Reshaping a minibinder against a DUF86 domain-containing protein

The binder covered a mostly helical surface on the DUF86 domain-containing protein from Phaeodactylibacter sp., where a hydrophobic patch of alanine, phenylalanine, isoleucine and leucine lay among histidines, lysines and an arginine. The binder itself had 67 residues and three helices. All structures were computed, and each change was judged from a prediction of the interface, with nothing measured.

Target sequence: MRRKPQDKERLEHILEAANNIQEFTEGVSYEEYLQNKVLQYAIVKNFEIIGEAAHHLTKELKEKTKDKIEWRKITAFRHILVHDYWMIDFETVWNSKETKLDSLIEEVEKVIAGL

Starting binder, the first working design: QKRRLSDDELRRLAKKFLNRIVNADDDDSEAAFEAVVAAIDAENLEDDQIPELYKLMLARSQNSDSQ

Predicted complex (target, then binder):
Amino acid sequence: MRRKPQDKERLEHILEAANNIQEFTEGVSYEEYLQNKVLQYAIVKNFEIIGEAAHHLTKELKEKTKDKIEWRKITAFRHILVHDYWMIDFETVWNSKETKLDSLIEEVEKVIAGL
Amino acid sequence: QKRRLSDDELRRLAKKFLNRIVNADDDDSEAAFEAVVAAIDAENLEDDQIPELYKLMLARSQNSDSQ
């Protein structure tokens, strides 16, 4: 099997960051999250890592996997999130964790397995 | 002489600007985002509407059915 080490490492960074968010929020209610600035920024940092790693994936990998992973939306989310550091919409950050993160983890695991 | 948009106008603008970012080629996505930032500044919106526009764009980037 021939792998591109850079893509595999970037995918592993995505998984690690996504798993960090899940771990940090395990058993945490939305109300607890809104009262915890340290947690808020830890989640934001890990979403930034996900978007940065995704941006650096090769075009070949992104094209092959685009039916399962919306890479361009992941990149756009990171651009907006980083730009808005003083007006971060923490509700939207929480909703992204709630609705998108499990699917991303599952699909990235599949991509790594097929390398 | 700042302008104030209705909620529907802001949502349409957020859709327009997010689509410009998302539809850019990977090599151009940073430049496309920077162009959108400049275009938002050129809209000359009231100060409280600028964060709302970025919020609408951020929320829309999570939408799985964007066209």

1. The first variant swapped binder Asn63 to Gly, at a loop residue that made a backbone hydrogen bond with target Lys73. For this binder, the swap was predicted to be about neutral, and it was not kept. Gly63 only grazed target Lys73 and Lys100, suggesting that the original bond contributed little.

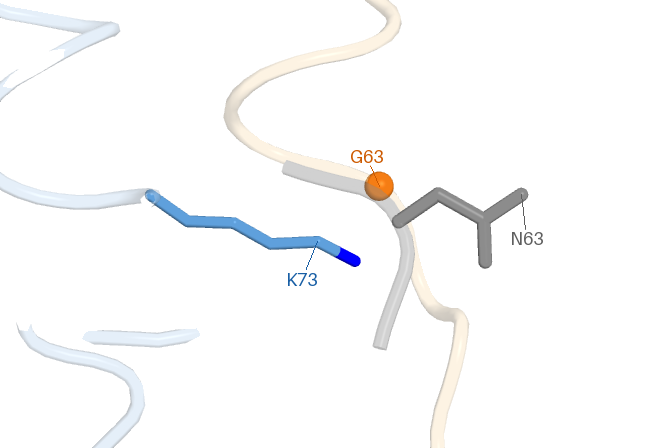
Binder Asn63 to Gly beside target Lys73, with the old side chain in gray, the new in orange and the target in blue. The close-ups each come from a single predicted structure, whose polar contacts are dashed; only those that persist from model to model count as bonds in the text.

2. Two swaps came together: Glu30 to His in helix 2, which lay against target His79, and Leu58 to Arg in helix 3, which sat among target Phe77, Ile80, Leu81 and Thr92. The computed outcome was a greatly destabilized complex, and both were dropped. No reliable pose emerged. Putting a charge into the hydrophobic patch was the likeliest cause, though neither swap was isolated.

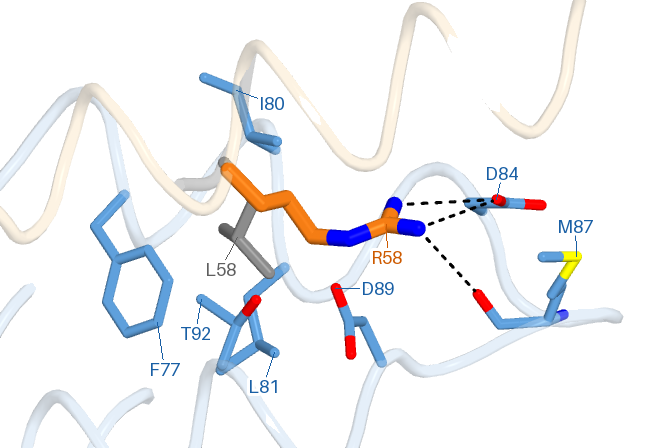
Binder Leu58 to Arg among target Phe77, Ile80, Leu81 and Thr92.

3. Next came Val22 to Met, Glu30 to Ser and Ser61 to Gly, one in each helix. Val22 had touched target Arg72 and Lys73, while Glu30 and Ser61 met target His79 and Phe77, respectively. The target was predicted to find this variant a far looser partner, so the working design stood. The binder could not be placed with confidence, leaving the responsible swap unknown.

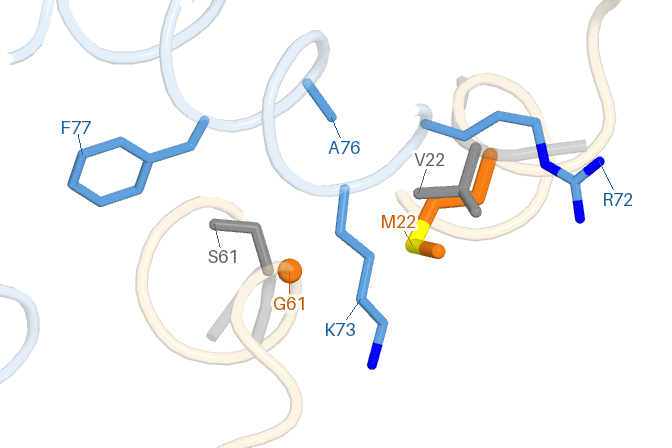
Binder Val22 to Met and Ser61 to Gly, laid onto the earlier pose, with target Arg72, Lys73, Ala76 and Phe77.

4. Pro51 to Ala changed a helix 3 residue resting on target Met87, and Ser64 to Leu a loop residue that brushed target Glu70, Lys73 and Lys100. When the pair was modeled, the complex was stabilized, and both entered the working design. Ala51 still met target Met87, while Leu64 lay against target Asn95 and Thr99. Binder Ala24 gained a backbone hydrogen bond to target Arg72, and binder Asn63 gained hydrogen bonds to target Glu70 and Lys73. Either a better anchored loop or a more regular helix could have contributed.

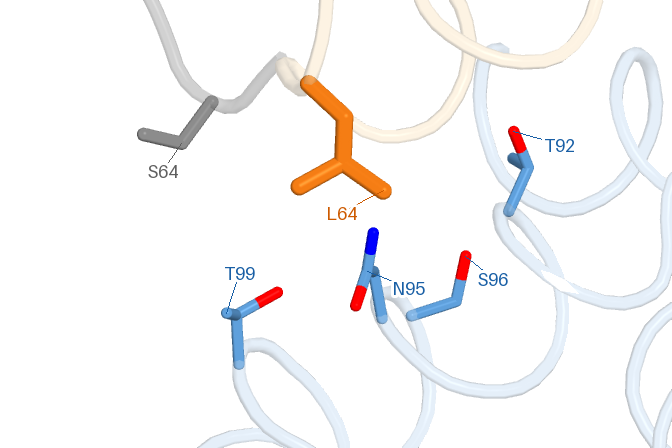
Binder Ser64 to Leu near target Asn95 and Thr99, with the old binder laid onto the new pose.

5. Ile21 to Trp altered the helix 1 residue that leaned on target Ala76. The swap sharply reduced predicted affinity and was discarded. There was no dependable pose to inspect, but an indole was probably too bulky for a spot so close to the target helix.

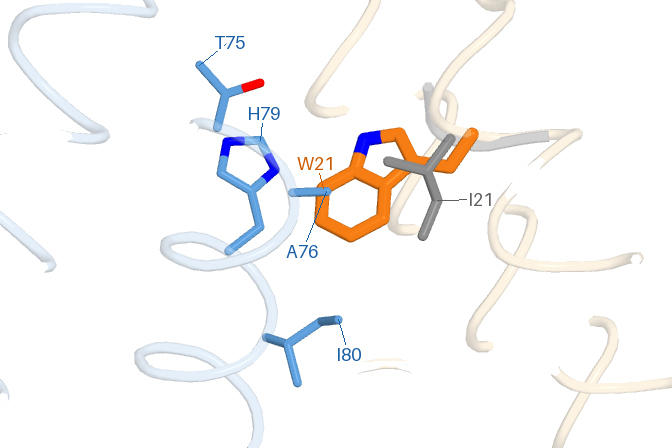
Binder Ile21 to Trp near target Thr75, Ala76, His79 and Ile80.

6. Ser61 to Ala changed a helix 3 contact with target Phe77. This swap made the binder a better one in the prediction, and it was carried forward. Ala61 touched the same ring. Losing the hydroxyl plausibly suited the nonpolar surface, and alanine also favors a helix more than serine does.

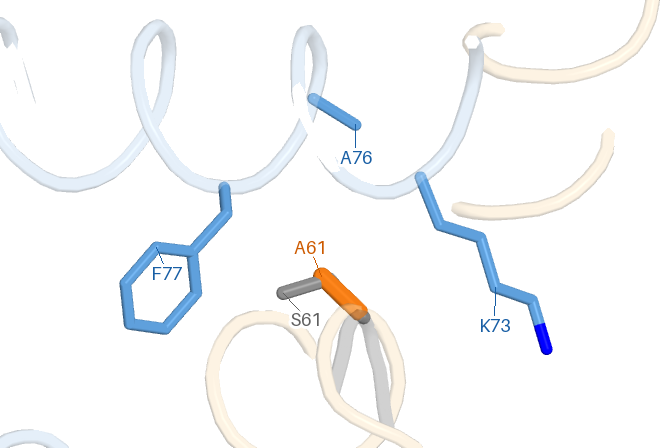
Binder Ser61 to Ala beside target Lys73, Ala76 and Phe77.

7. Asn63 to Glu replaced the loop residue that by then hydrogen-bonded to target Glu70 and Lys73. For this binder, the swap was predicted to hinder binding severely, and Asn63 stayed. Glu63 made just a backbone hydrogen bond with target Lys73, while binder Leu64 left target Asn95 and met target Glu70. The loop may have been displaced, though these contacts hardly accounted for so large a loss.

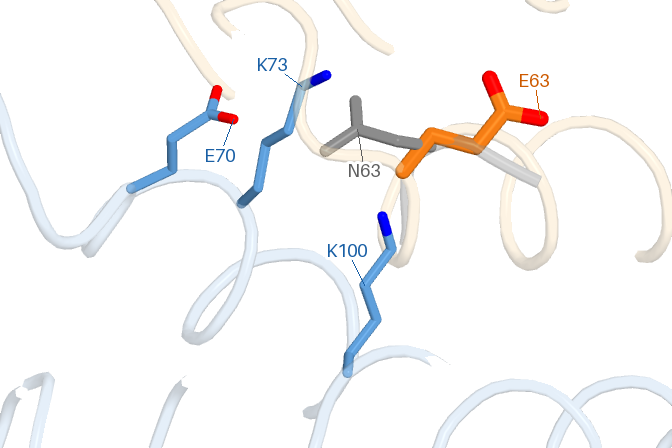
Binder Asn63 to Glu with target Glu70, Lys73 and Lys100.

8. This variant combined Asp25 to Glu, Leu58 to His and Ala61 to Trp. Asp25, in a loop, had formed a salt bridge with target Lys59, Leu58 had covered the hydrophobic patch, and Ala61 had touched target Phe77. The predicted result was a far less stable complex, and none was kept. The pose was uncertain. Polarity at binder position 58 or crowding at 61 could each have spoiled the fit.

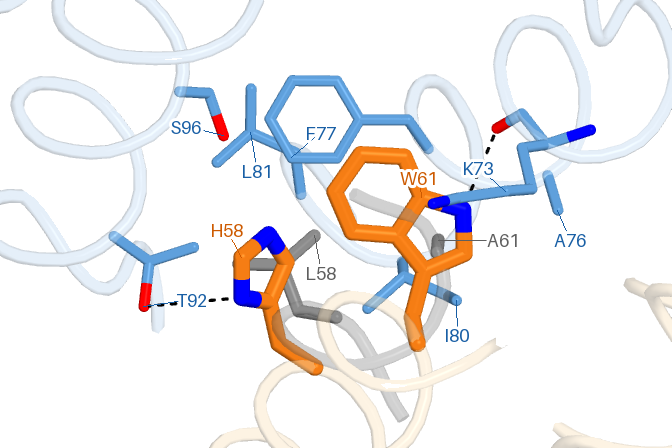
Binder Leu58 to His and Ala61 to Trp with target Ala76, Phe77, Ile80 and Leu81.

9. Gln62 to Ala shortened a helix 3 side chain lying against target Phe77 and Ser96. The target was expected to find this a tighter partner, and it became the working design. Ala62 retained only the contact with target Phe77. A methyl group may have served that ring without the cost of confining a flexible, polar glutamine.

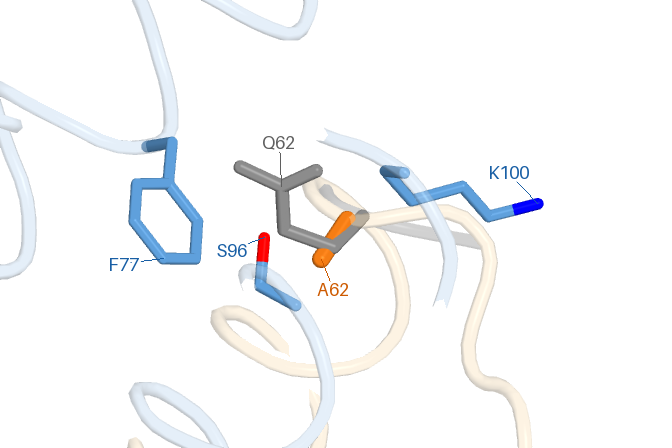
Binder Gln62 to Ala near target Phe77, Ser96 and Lys100.

10. Ala61 to Gln lengthened a helix 3 side chain seated on target Ala76 and Phe77. Once it was modeled, the complex was strongly destabilized, so Ala61 remained. No convincing pose was found. Since serine and alanine had both fitted here, glutamine probably needed more room than the site offered.

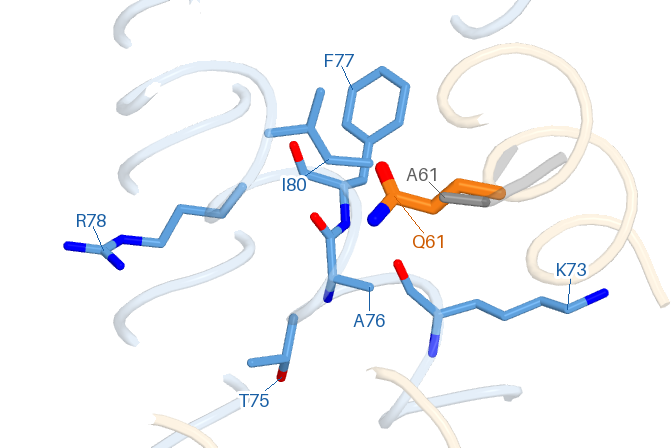
Binder Ala61 to Gln, laid onto the earlier pose, near target Ala76, Phe77 and Ile80.

11. Ile21 to Val, at the contact with target Ala76, was paired with Asn63 to Gly, at the hydrogen bonds to target Glu70 and Lys73. Together they enhanced predicted affinity and were adopted. Val21 still touched target Ala76, Gly63 merely skimmed target Lys100, and binder Met57 lost contact with target Ile80. The contacts did not explain the gain. The earlier neutral glycine result hinted at valine, but the loop had changed since then.

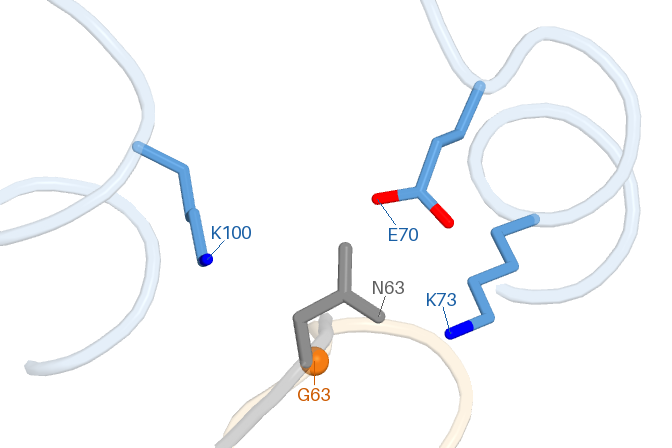
Binder Asn63 to Gly with target Glu70, Lys73 and Lys100.

12. Leu18 to Arg changed a helix 1 residue just within reach of target Ala76 and Ile80. With it came Asp26 to Trp in helix 2, where aspartate touched target Lys59 and formed salt bridges with target Lys62 and Arg72. The pair made computed binding far worse and was rejected. Arg18 sat near the like charge of target Lys73. Trp26 spread over target Lys59, Lys62, Glu63, Trp71 and Arg72, hydrogen-bonding to the glutamate, while binder Asp25 lost its bridge to target Lys59. Broader contact apparently could not offset poorer charge matching.

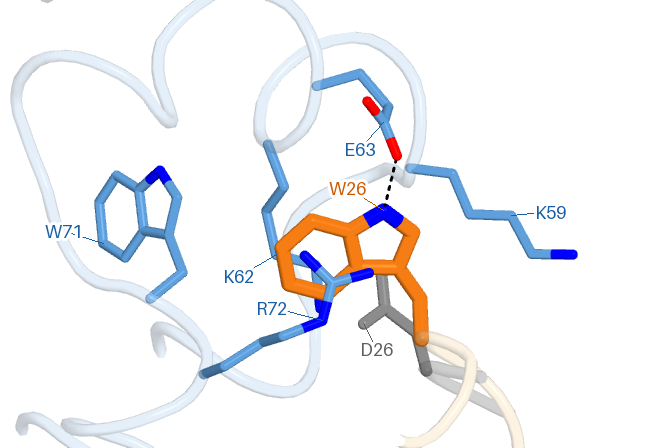
Binder Asp26 to Trp among target Lys59, Lys62, Glu63, Trp71 and Arg72.

13. Asn23 to Val, Ser29 to Asp and Phe33 to Leu came together. Asn23 in helix 1 had grazed target Arg72; in helix 2, Ser29 had hydrogen-bonded to target His79, and Phe33 had covered target His79, Ile80 and His83. The combination was predicted to hinder binding and was set aside. Those contacts persisted, and Asp29 added a hydrogen bond to target His55. However, binder Val22 lost its packing against target Arg72 and Lys73, as did binder Ala51 against target Met87, perhaps outweighing the new polar contacts.

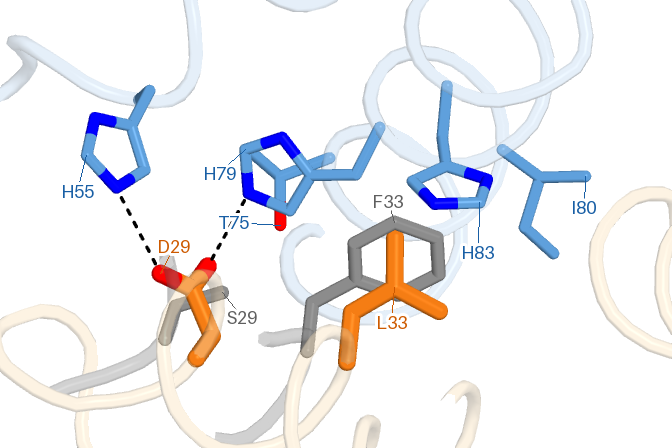
Binder Phe33 to Leu and Ser29 to Asp with target His55, His79, Ile80 and His83.

14. The next variant carried Asp8 to Ala and Asn23 to Asp in helix 1, and Ala59 to Lys in helix 3. Asp8 had no lasting target contact, while the other two lightly touched target Arg72 and Thr92, respectively. The computed outcome was a more stable complex, and all three were kept. Only binder Lys59 made a closer contact, settling against target Thr92. That packing may have helped, as might the new negative charge near target Arg72.

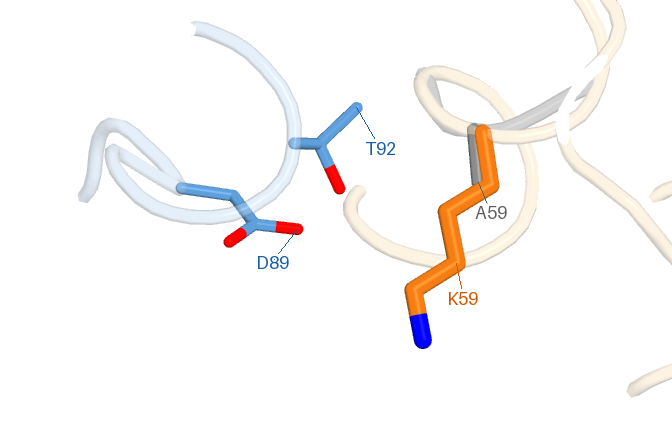
Binder Ala59 to Lys near target Asp89 and Thr92.

15. Ser29 to Leu replaced the helix 2 residue hydrogen-bonded to target His79. The target was predicted to find this a looser partner, and serine stayed. Leu29 lay against target His55 and His79 without that bond, and binder Val21 came away from target Ala76. The larger side chain may have nudged the binder off its seat.

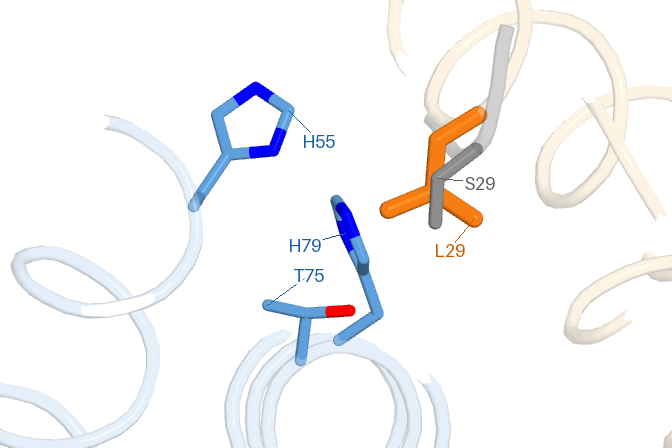
Binder Ser29 to Leu beside target His55, Thr75 and His79.

16. Lys55 to Val altered a helix 3 contact with target Asp89, and Leu64 to Met the loop contact with target Asn95. When both were modeled, the complex was destabilized, so neither was kept. Each contact survived, and Met64 also reached target Ser96. Losing a positive charge beside the aspartate was a plausible cost, as was methionine's flexibility.

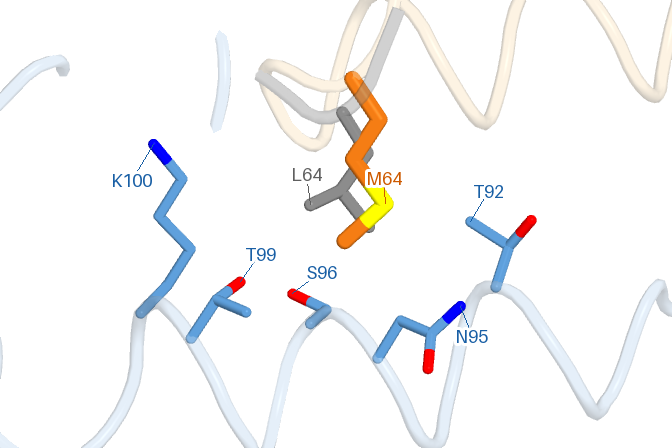
Binder Leu64 to Met near target Asn95, Ser96 and Thr99.

17. Gly63 to Asp added a side chain where the loop scarcely reached target Lys100. The swap was essentially neutral for predicted affinity, and glycine remained. Asp63 formed salt bridges with target Lys73 and Lys100 but lay near target Glu70, and binder Ala61 lost contact with target Ala76. Gains and losses seemingly cancelled. Negative charge alone was therefore unlikely to explain the earlier glutamate result.

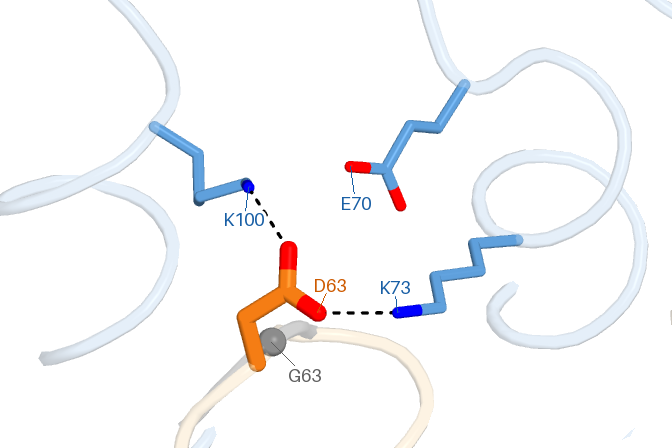
Binder Gly63 to Asp with target Glu70, Lys73 and Lys100.

The best design was variant 14, with a confidently modeled interface and far better predicted binding than the start. It carried Asp8 to Ala, Ile21 to Val, Asn23 to Asp, Pro51 to Ala, Ala59 to Lys, Ser61 to Ala, Gln62 to Ala, Asn63 to Gly and Ser64 to Leu.

Final sequence: QKRRLSDAELRRLAKKFLNRVVDADDDDSEAAFEAVVAAIDAENLEDDQIAELYKLMLKRAAGLDSQ

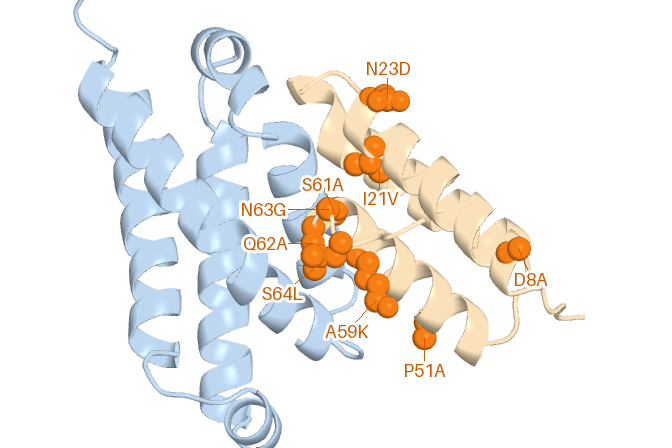
The final complex, with the target pale blue, the binder pale orange and side chains that differ from the start as orange spheres.

Overall, the predictions favored a close, nonpolar fit over target Ala76, Phe77, Ile80 and Leu81. On the binder, that meant leucine at 58, alanines at 61 and 62, and a modest aliphatic residue at 21, with Phe33 covering target His79, Ile80 and His83. Single swaps supported both alanines and argued against bulk at 21 or 61. The case against polar replacements at 58 rested on combined swaps.

Around that core, the favored design kept binder Asp26 and Asp27 facing target Lys59, Lys62 and Arg72, and a small hydrogen-bonding serine at binder position 29. It also placed binder Lys55, Lys59 and Leu64 against target Asp89, Thr92 and Asn95, respectively, though none was tested alone. Binder position 63 tolerated asparagine, glycine or aspartate, but not glutamate. The predictions gave little reason to add contacts at the expense of existing packing or salt bridges.